# Editing a nanobody against a HicA family toxin

The target, a bacterial addiction module toxin of the HicA family: MKAVCGKAFTRVLERHGWKLLRMKGSHDVYAKEGSVVRLSVPVHGNKPMRKGLLSFFLKMAGFSQKDLG

The starting binder, a 125-residue nanobody: QVQLVESGGGSVQAGGSLRLSCVASGDTDGIEVAGWFRQAPGKEREGVAALFWDDGSTYYADSVKGRFTVSLDNAKNTVYLQMNSLKPEDTALYYCAATPVMVLGNPLRLEGFYWGQGTQVTVSA

Residues are numbered sequentially along each chain, not by an antibody scheme. All structures and outcomes here are computed predictions, and none comes from an experiment.

The site spans strands and helices of the target. At the start, the binder's CDR3 loop forms backbone hydrogen bonds with target strand residues Val36, Arg38 and Ser40, and covers a hydrophobic helical patch around Leu53, Phe56, Phe57 and Met60. CDR1 and CDR2 meet a polar region made of target Arg22, Lys24 and His27. Each mutant is compared with its parent, the best design so far.

## 1. D29W

Is the D29W mutant predicted to be a stronger binder? No, it is predicted to bind about as well. In CDR1, Asp29 makes a backbone hydrogen bond to target Lys24, whereas tryptophan rests against target Lys24, Gly25 and His27. The exchange appears even, and the parent stays.

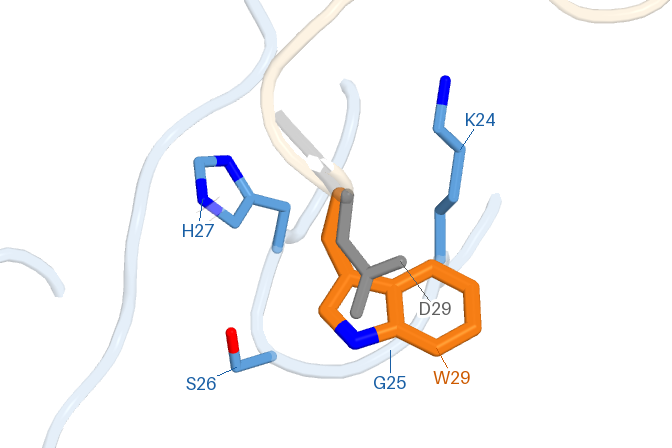
D29W near target Lys24, Gly25 and His27, with the old side chain gray, the new one orange and target residues blue. In every panel, a dashed line is a polar contact in that particular model; only those that persist from model to model count as bonds in the text.

## 2. M102S

True or false: would M102S favor binding? True, by prediction, and the edit is carried forward. Serine keeps this CDR3 position's backbone hydrogen bond with target Arg38, while methionine's packing there disappears in this model. A small polar residue may suit the charged surroundings better, though the contacts alone do not explain the gain.

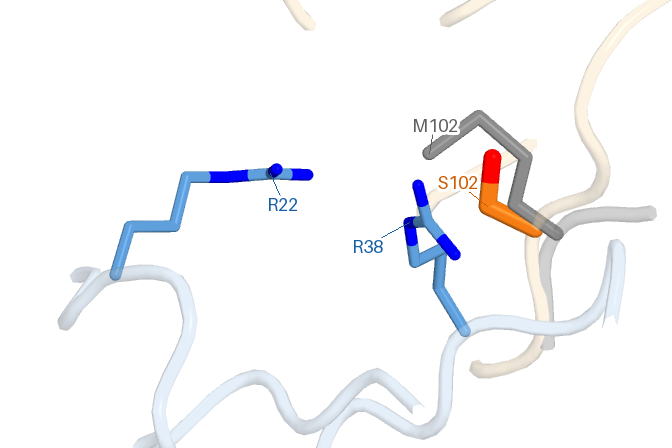
M102S beside target Arg22 and Arg38.

## 3. L104Y

Is L104Y positive, negative or null for predicted affinity? Strongly negative, most likely. Leu104 in CDR3 lies against target Val36 and Arg38. Tyrosine keeps the backbone bond and packing with Val36 but loses Arg38, while binder Val103 gains contact with Val36. The broad ring may fit here less well than an aliphatic chain.

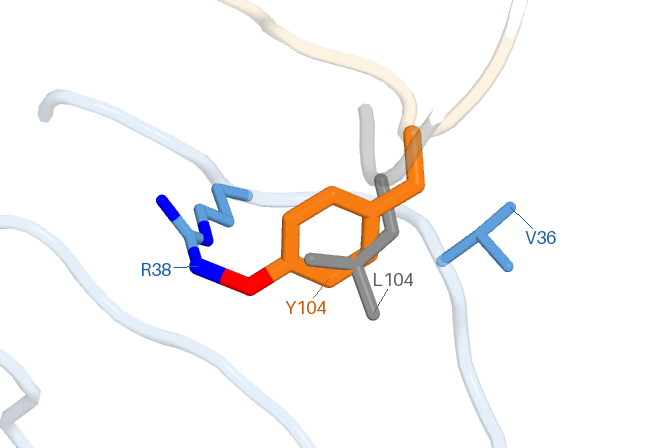
L104Y beside target Val36 and Arg38.

## 4. G30N

What does G30N mean for binding? Reduced binding is predicted. Gly30 in CDR1 only grazes target His27 and Ser40. Asparagine packs and hydrogen-bonds with His27, and binder Glu32 gains a hydrogen bond to Ser40. These added contacts do not explain the decline; perhaps the loop needs glycine's flexibility.

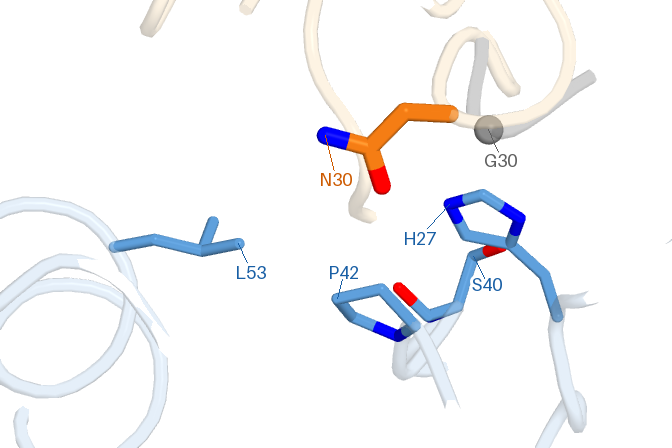
G30N among target His27, Ser40, Pro42 and Leu53.

## 5. F113M

Is F113M expected to increase affinity? No, a large decrease is expected. Phe113 in CDR3 covers target Gly52, Leu53 and Phe56. Methionine misses Gly52, although binder Val103 gains contact with target Val36. A flat ring probably fits better over the helix surface that glycine leaves open.

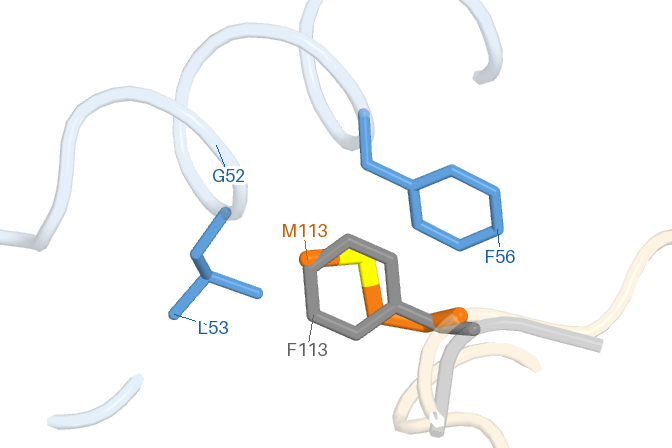
F113M beside target Gly52, Leu53 and Phe56.

## 6. D54Y

Would D54Y be a gain or a loss for binding? A large predicted loss. Asp54 in CDR2 forms salt bridges with target Arg22 and Lys24, while tyrosine merely leans on Arg22. Binder Glu32 also loses its bridge to Lys24. New contacts from binder Gly30 to target Ser40 and from Glu32 to target Val29 apparently cannot replace the charge pairing.

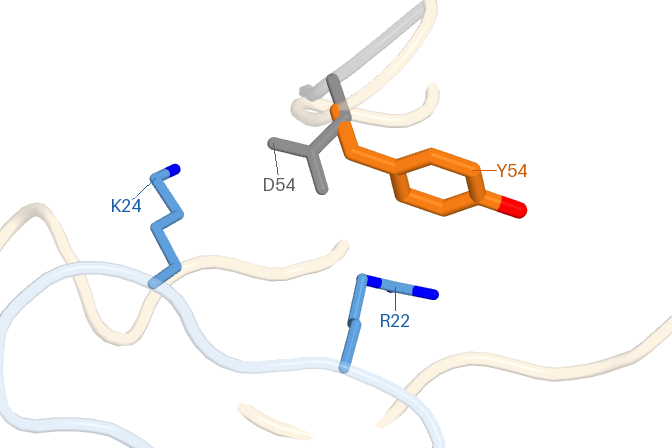
D54Y beside target Arg22 and Lys24.

## 7. D27F

Is the D27F mutant a stronger binder? No, it is predicted to be far weaker. Asp27 in CDR1 packs and hydrogen-bonds with target His27, a bond that phenylalanine's side chain cannot make. The mutant cannot be placed reliably on the target, so its contacts are unknown.

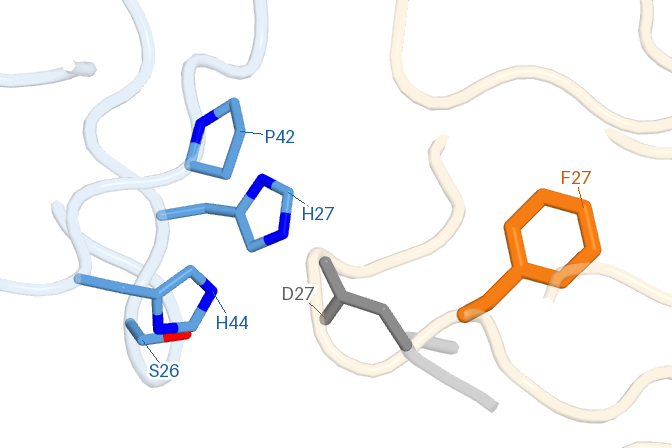
D27F laid onto the parent's pose, near target Ser26, His27, Pro42 and His44.

## 8. P100H

True or false: would P100H favor binding? False, it is predicted to disfavor binding heavily. Histidine retains this CDR3 position's backbone bond with target Ser40 but loses proline's packing against target Phe56 and Phe57. Binder Phe113 also leaves target Gly52 and Leu53, and binder Asp29 loses its bond to target Lys24. A polar ring seems poorly suited to this hydrophobic patch.

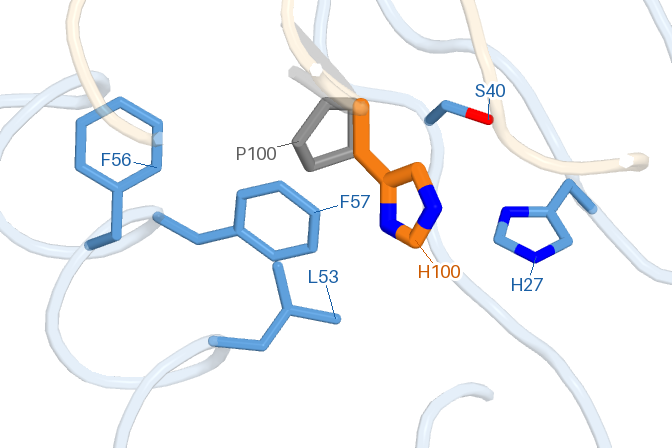
P100H among target His27, Ser40, Leu53, Phe56 and Phe57.

## 9. S57R+G112M

How does S57R+G112M rate for predicted affinity? Positive, most likely, and both edits join M102S in the parent. Position 57 in CDR2 has no consistent target contact before or after, and position 112 in CDR3 only brushes target Phe56 either way. The contacts do not explain the gain, and neither edit can be credited alone.

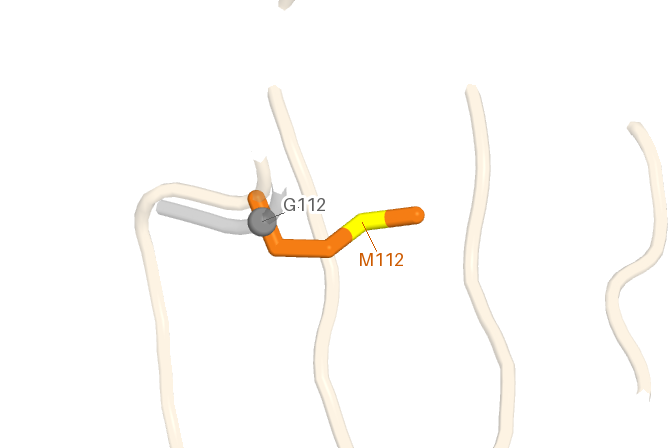
G112M, with no target residue near enough to be drawn.

## 10. P100F

What is the consequence of P100F for binding? Enhanced binding is predicted, and this mutant becomes the parent. Phenylalanine keeps the backbone bond with target Ser40 and the contact with Phe57, giving up Phe56 to pack against His27, Ser40 and Leu53. In CDR1, Asp29 now touches target Gly25, and Gly30 makes a backbone hydrogen bond to Ser40. The nonpolar ring plausibly fills the space between strands and helix, without histidine's need for polar partners.

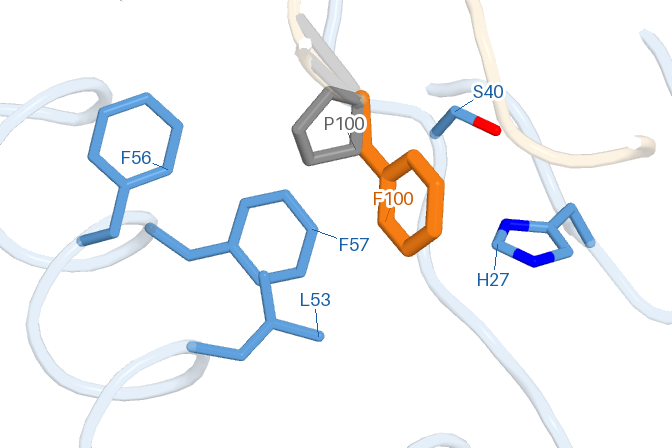
P100F among target His27, Ser40, Leu53, Phe56 and Phe57.

## 11. F100W

Is F100W expected to raise affinity? No, a decrease is expected. Tryptophan keeps the backbone bond and still meets target His27, Leu53 and Phe57, but its packing shifts from Ser40 to Pro42. Binder Asp27 gains a hydrogen bond to target His44. The larger ring may overfill a space that suits phenylalanine.

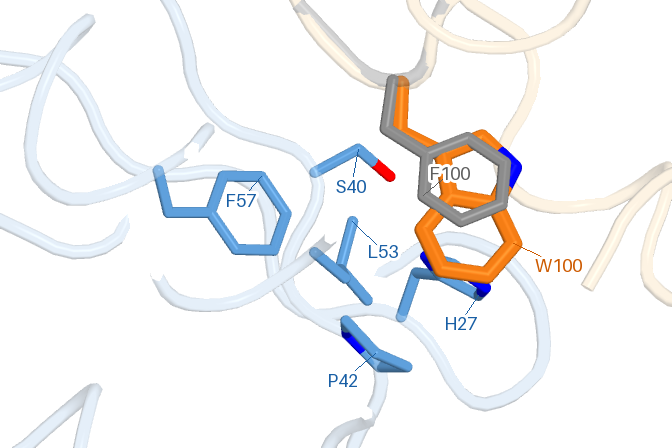
F100W among target His27, Ser40, Pro42, Leu53 and Phe57.

## 12. D27F

Would D27F be a gain or a loss on the current parent? A predicted loss. Phenylalanine gives up aspartate's hydrogen bond and packing with target His27 and finds no lasting partner. Binder Asp29 leaves target Gly25, while binder Glu111 gains packing against target Lys59. Losing the polar link to His27 could explain why this edit fares poorly on both parents.

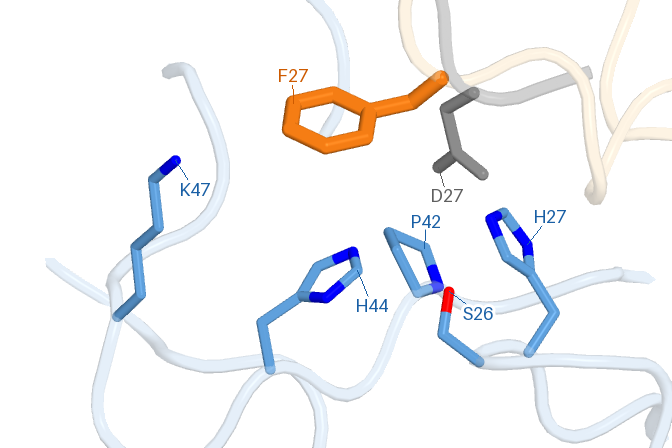
D27F near target Ser26, His27, Pro42, His44 and Lys47.

## 13. F113Y

Is the F113Y mutant a stronger binder? No, its predicted binding is about the same, so Phe113 stays. Tyrosine preserves the packing over target Gly52, Leu53 and Phe56 and adds hydrogen bonds to the Gly52 and Leu53 backbone, while binder Val103 loses target Val36. The ring seems to be what matters, with no net benefit from the hydroxyl.

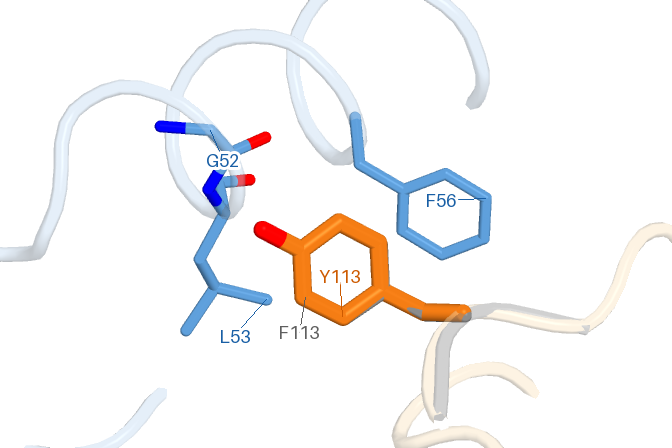
F113Y beside target Gly52, Leu53 and Phe56.

## 14. D54L+F113I

True or false: would D54L+F113I favor binding? False, modelled binding is much weaker. Binder Leu54 touches target Arg22 but cannot form aspartate's salt bridges, and binder Ile113 misses target Gly52. Binder Ile31 and Glu32 lose their bonds to target Lys24, and binder Ser102 loses the packing it has by now gained against target Arg38. Either edit could be costly, and their effects cannot be separated.

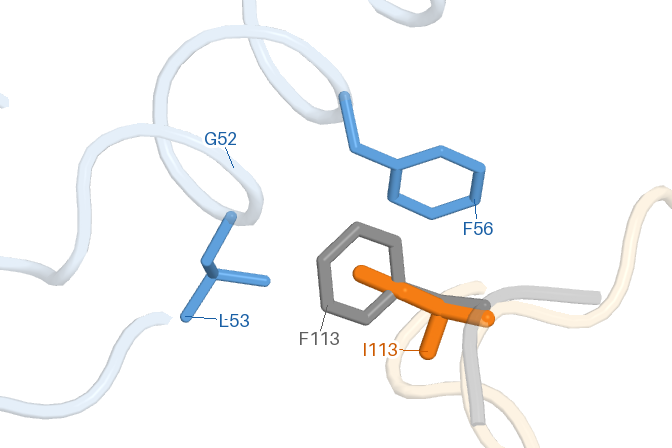
F113I beside target Gly52, Leu53 and Phe56.

## 15. G30D

Is G30D positive, negative or null for predicted affinity? Strongly negative, most likely. The parent's Gly30 makes a backbone hydrogen bond to target Ser40, but the mutant yields no trustworthy placement for comparison. Together with G30N, this suggests that the loop has little tolerance for a side chain here.

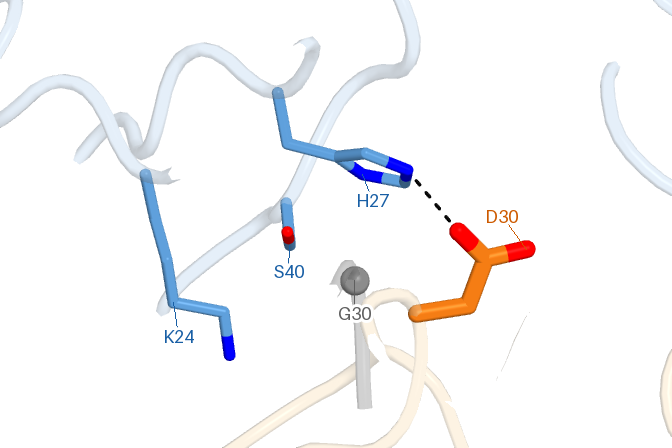
G30D near target Lys24, His27 and Ser40.

## 16. L104I

What does L104I do to binding? Predicted binding is essentially unaltered, and Leu104 stays. Isoleucine keeps the backbone bond with target Val36 and lies against both Val36 and Arg38. Unlike tyrosine, an aliphatic side chain of leucine's size appears to do the same job.

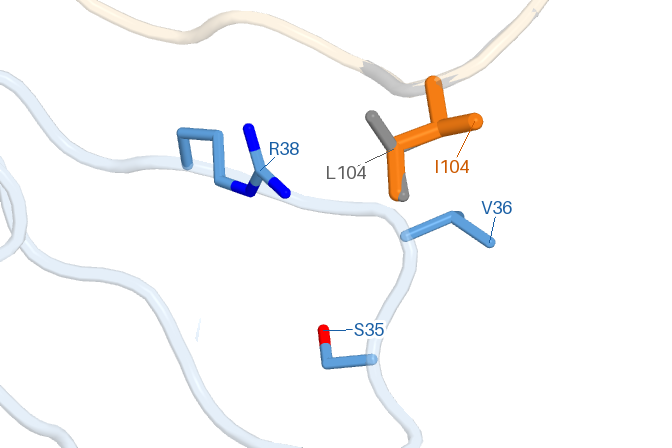
L104I beside target Ser35, Val36 and Arg38.

## 17. E32Y

Is E32Y expected to increase affinity? No, a steep decrease is expected. Glu32 in CDR1 forms salt bridges with target Arg22 and Lys24 and touches Ser40, whereas tyrosine lies against target Val29 and Arg38. Binder Asp29, Ser102 and Val103 lose packing too. As at position 54, a ring seems a poor substitute for negative charge.

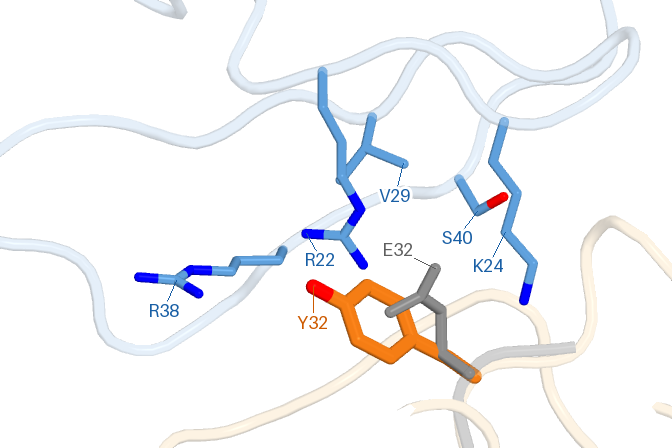
E32Y among target Arg22, Lys24, Val29, Arg38 and Ser40.

## 18. Y114L

Would Y114L be a gain or a loss for binding? A large computed loss. Tyr114 in CDR3 only skims target Leu53, and leucine makes no persistent contact. Binder Asp27 loses packing with target His27, while binder Gln1 gains a hydrogen bond to target Arg50. These shifts hardly explain so large an effect; tyrosine may support the loop's shape.

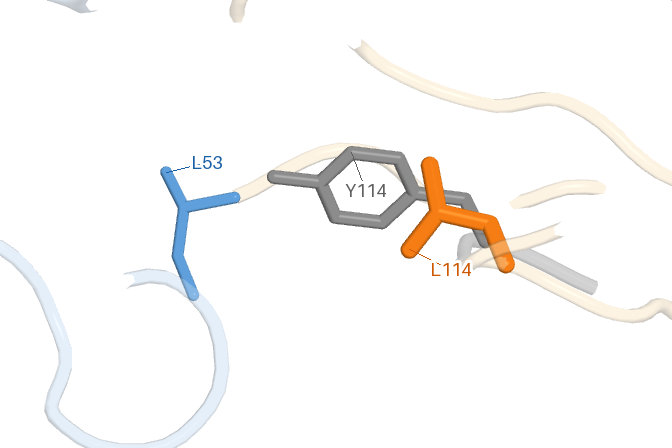
Y114L near target Leu53.

## 19. S102R

Is the S102R mutant a stronger binder? No, it is predicted to be weaker. Arginine keeps the backbone bond and packing with target Arg38 but brings positive charge close to target Arg22. Binder Asp54 loses its salt bridge and packing with target Lys24, and binder Val103 leaves target Val36. Repulsion probably unsettles the neighboring charge pairs.

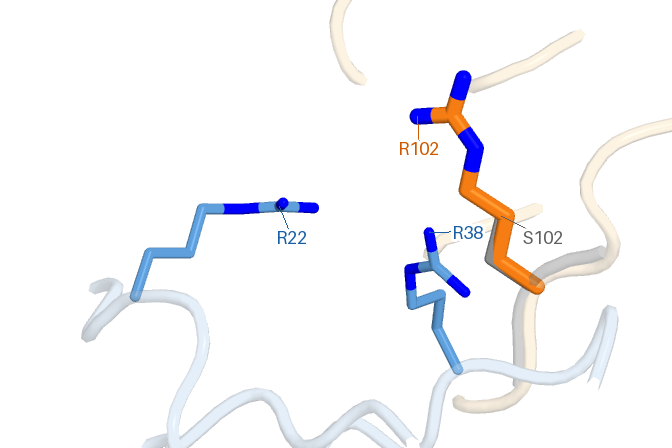
S102R beside target Arg22 and Arg38.

## Which design comes out best?

The best design carries S57R+P100F+M102S+G112M. It is predicted to bind far better than the starting nanobody, and its interface is modelled with confidence.

Its sequence: QVQLVESGGGSVQAGGSLRLSCVASGDTDGIEVAGWFRQAPGKEREGVAALFWDDGRTYYADSVKGRFTVSLDNAKNTVYLQMNSLKPEDTALYYCAATFVSVLGNPLRLEMFYWGQGTQVTVSA

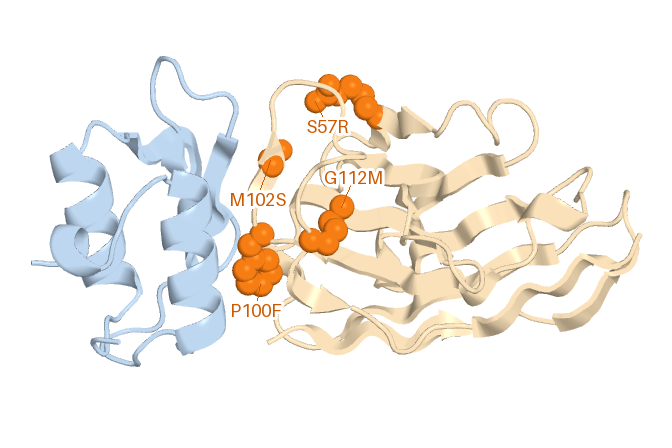
The whole final complex, with the target pale blue, the binder pale orange and side chains that differ from the start as orange spheres.

## What does this target want from a binder?

The predictions favor acidic residues at binder positions 32 and 54, facing target Arg22 and Lys24. In CDR1 they also favor Asp27 as a partner for target His27, and glycine at 30, while position 29 tolerates tryptophan.

Against the target's hydrophobic patch, they favor phenylalanine at binder position 100 and phenylalanine or tyrosine at 113. Binder Val101 and Glu111 also contact this region but are untested. Binder Tyr114 is worth keeping despite its slight contact, and Arg57 and Met112 are supported only as a pair.

Along the target's strand, the favored designs retain CDR3's backbone hydrogen bonds, with a small serine at 102 and leucine or isoleucine at 104.

The predictions argue against replacing the binder's acids at 27, 32 or 54 with bulky neutral residues, and against arginine at 102, histidine or tryptophan at 100, tyrosine at 104, or a nonaromatic residue at 113. Added contacts alone do not ensure better predicted binding: charge, size and loop shape all appear to matter.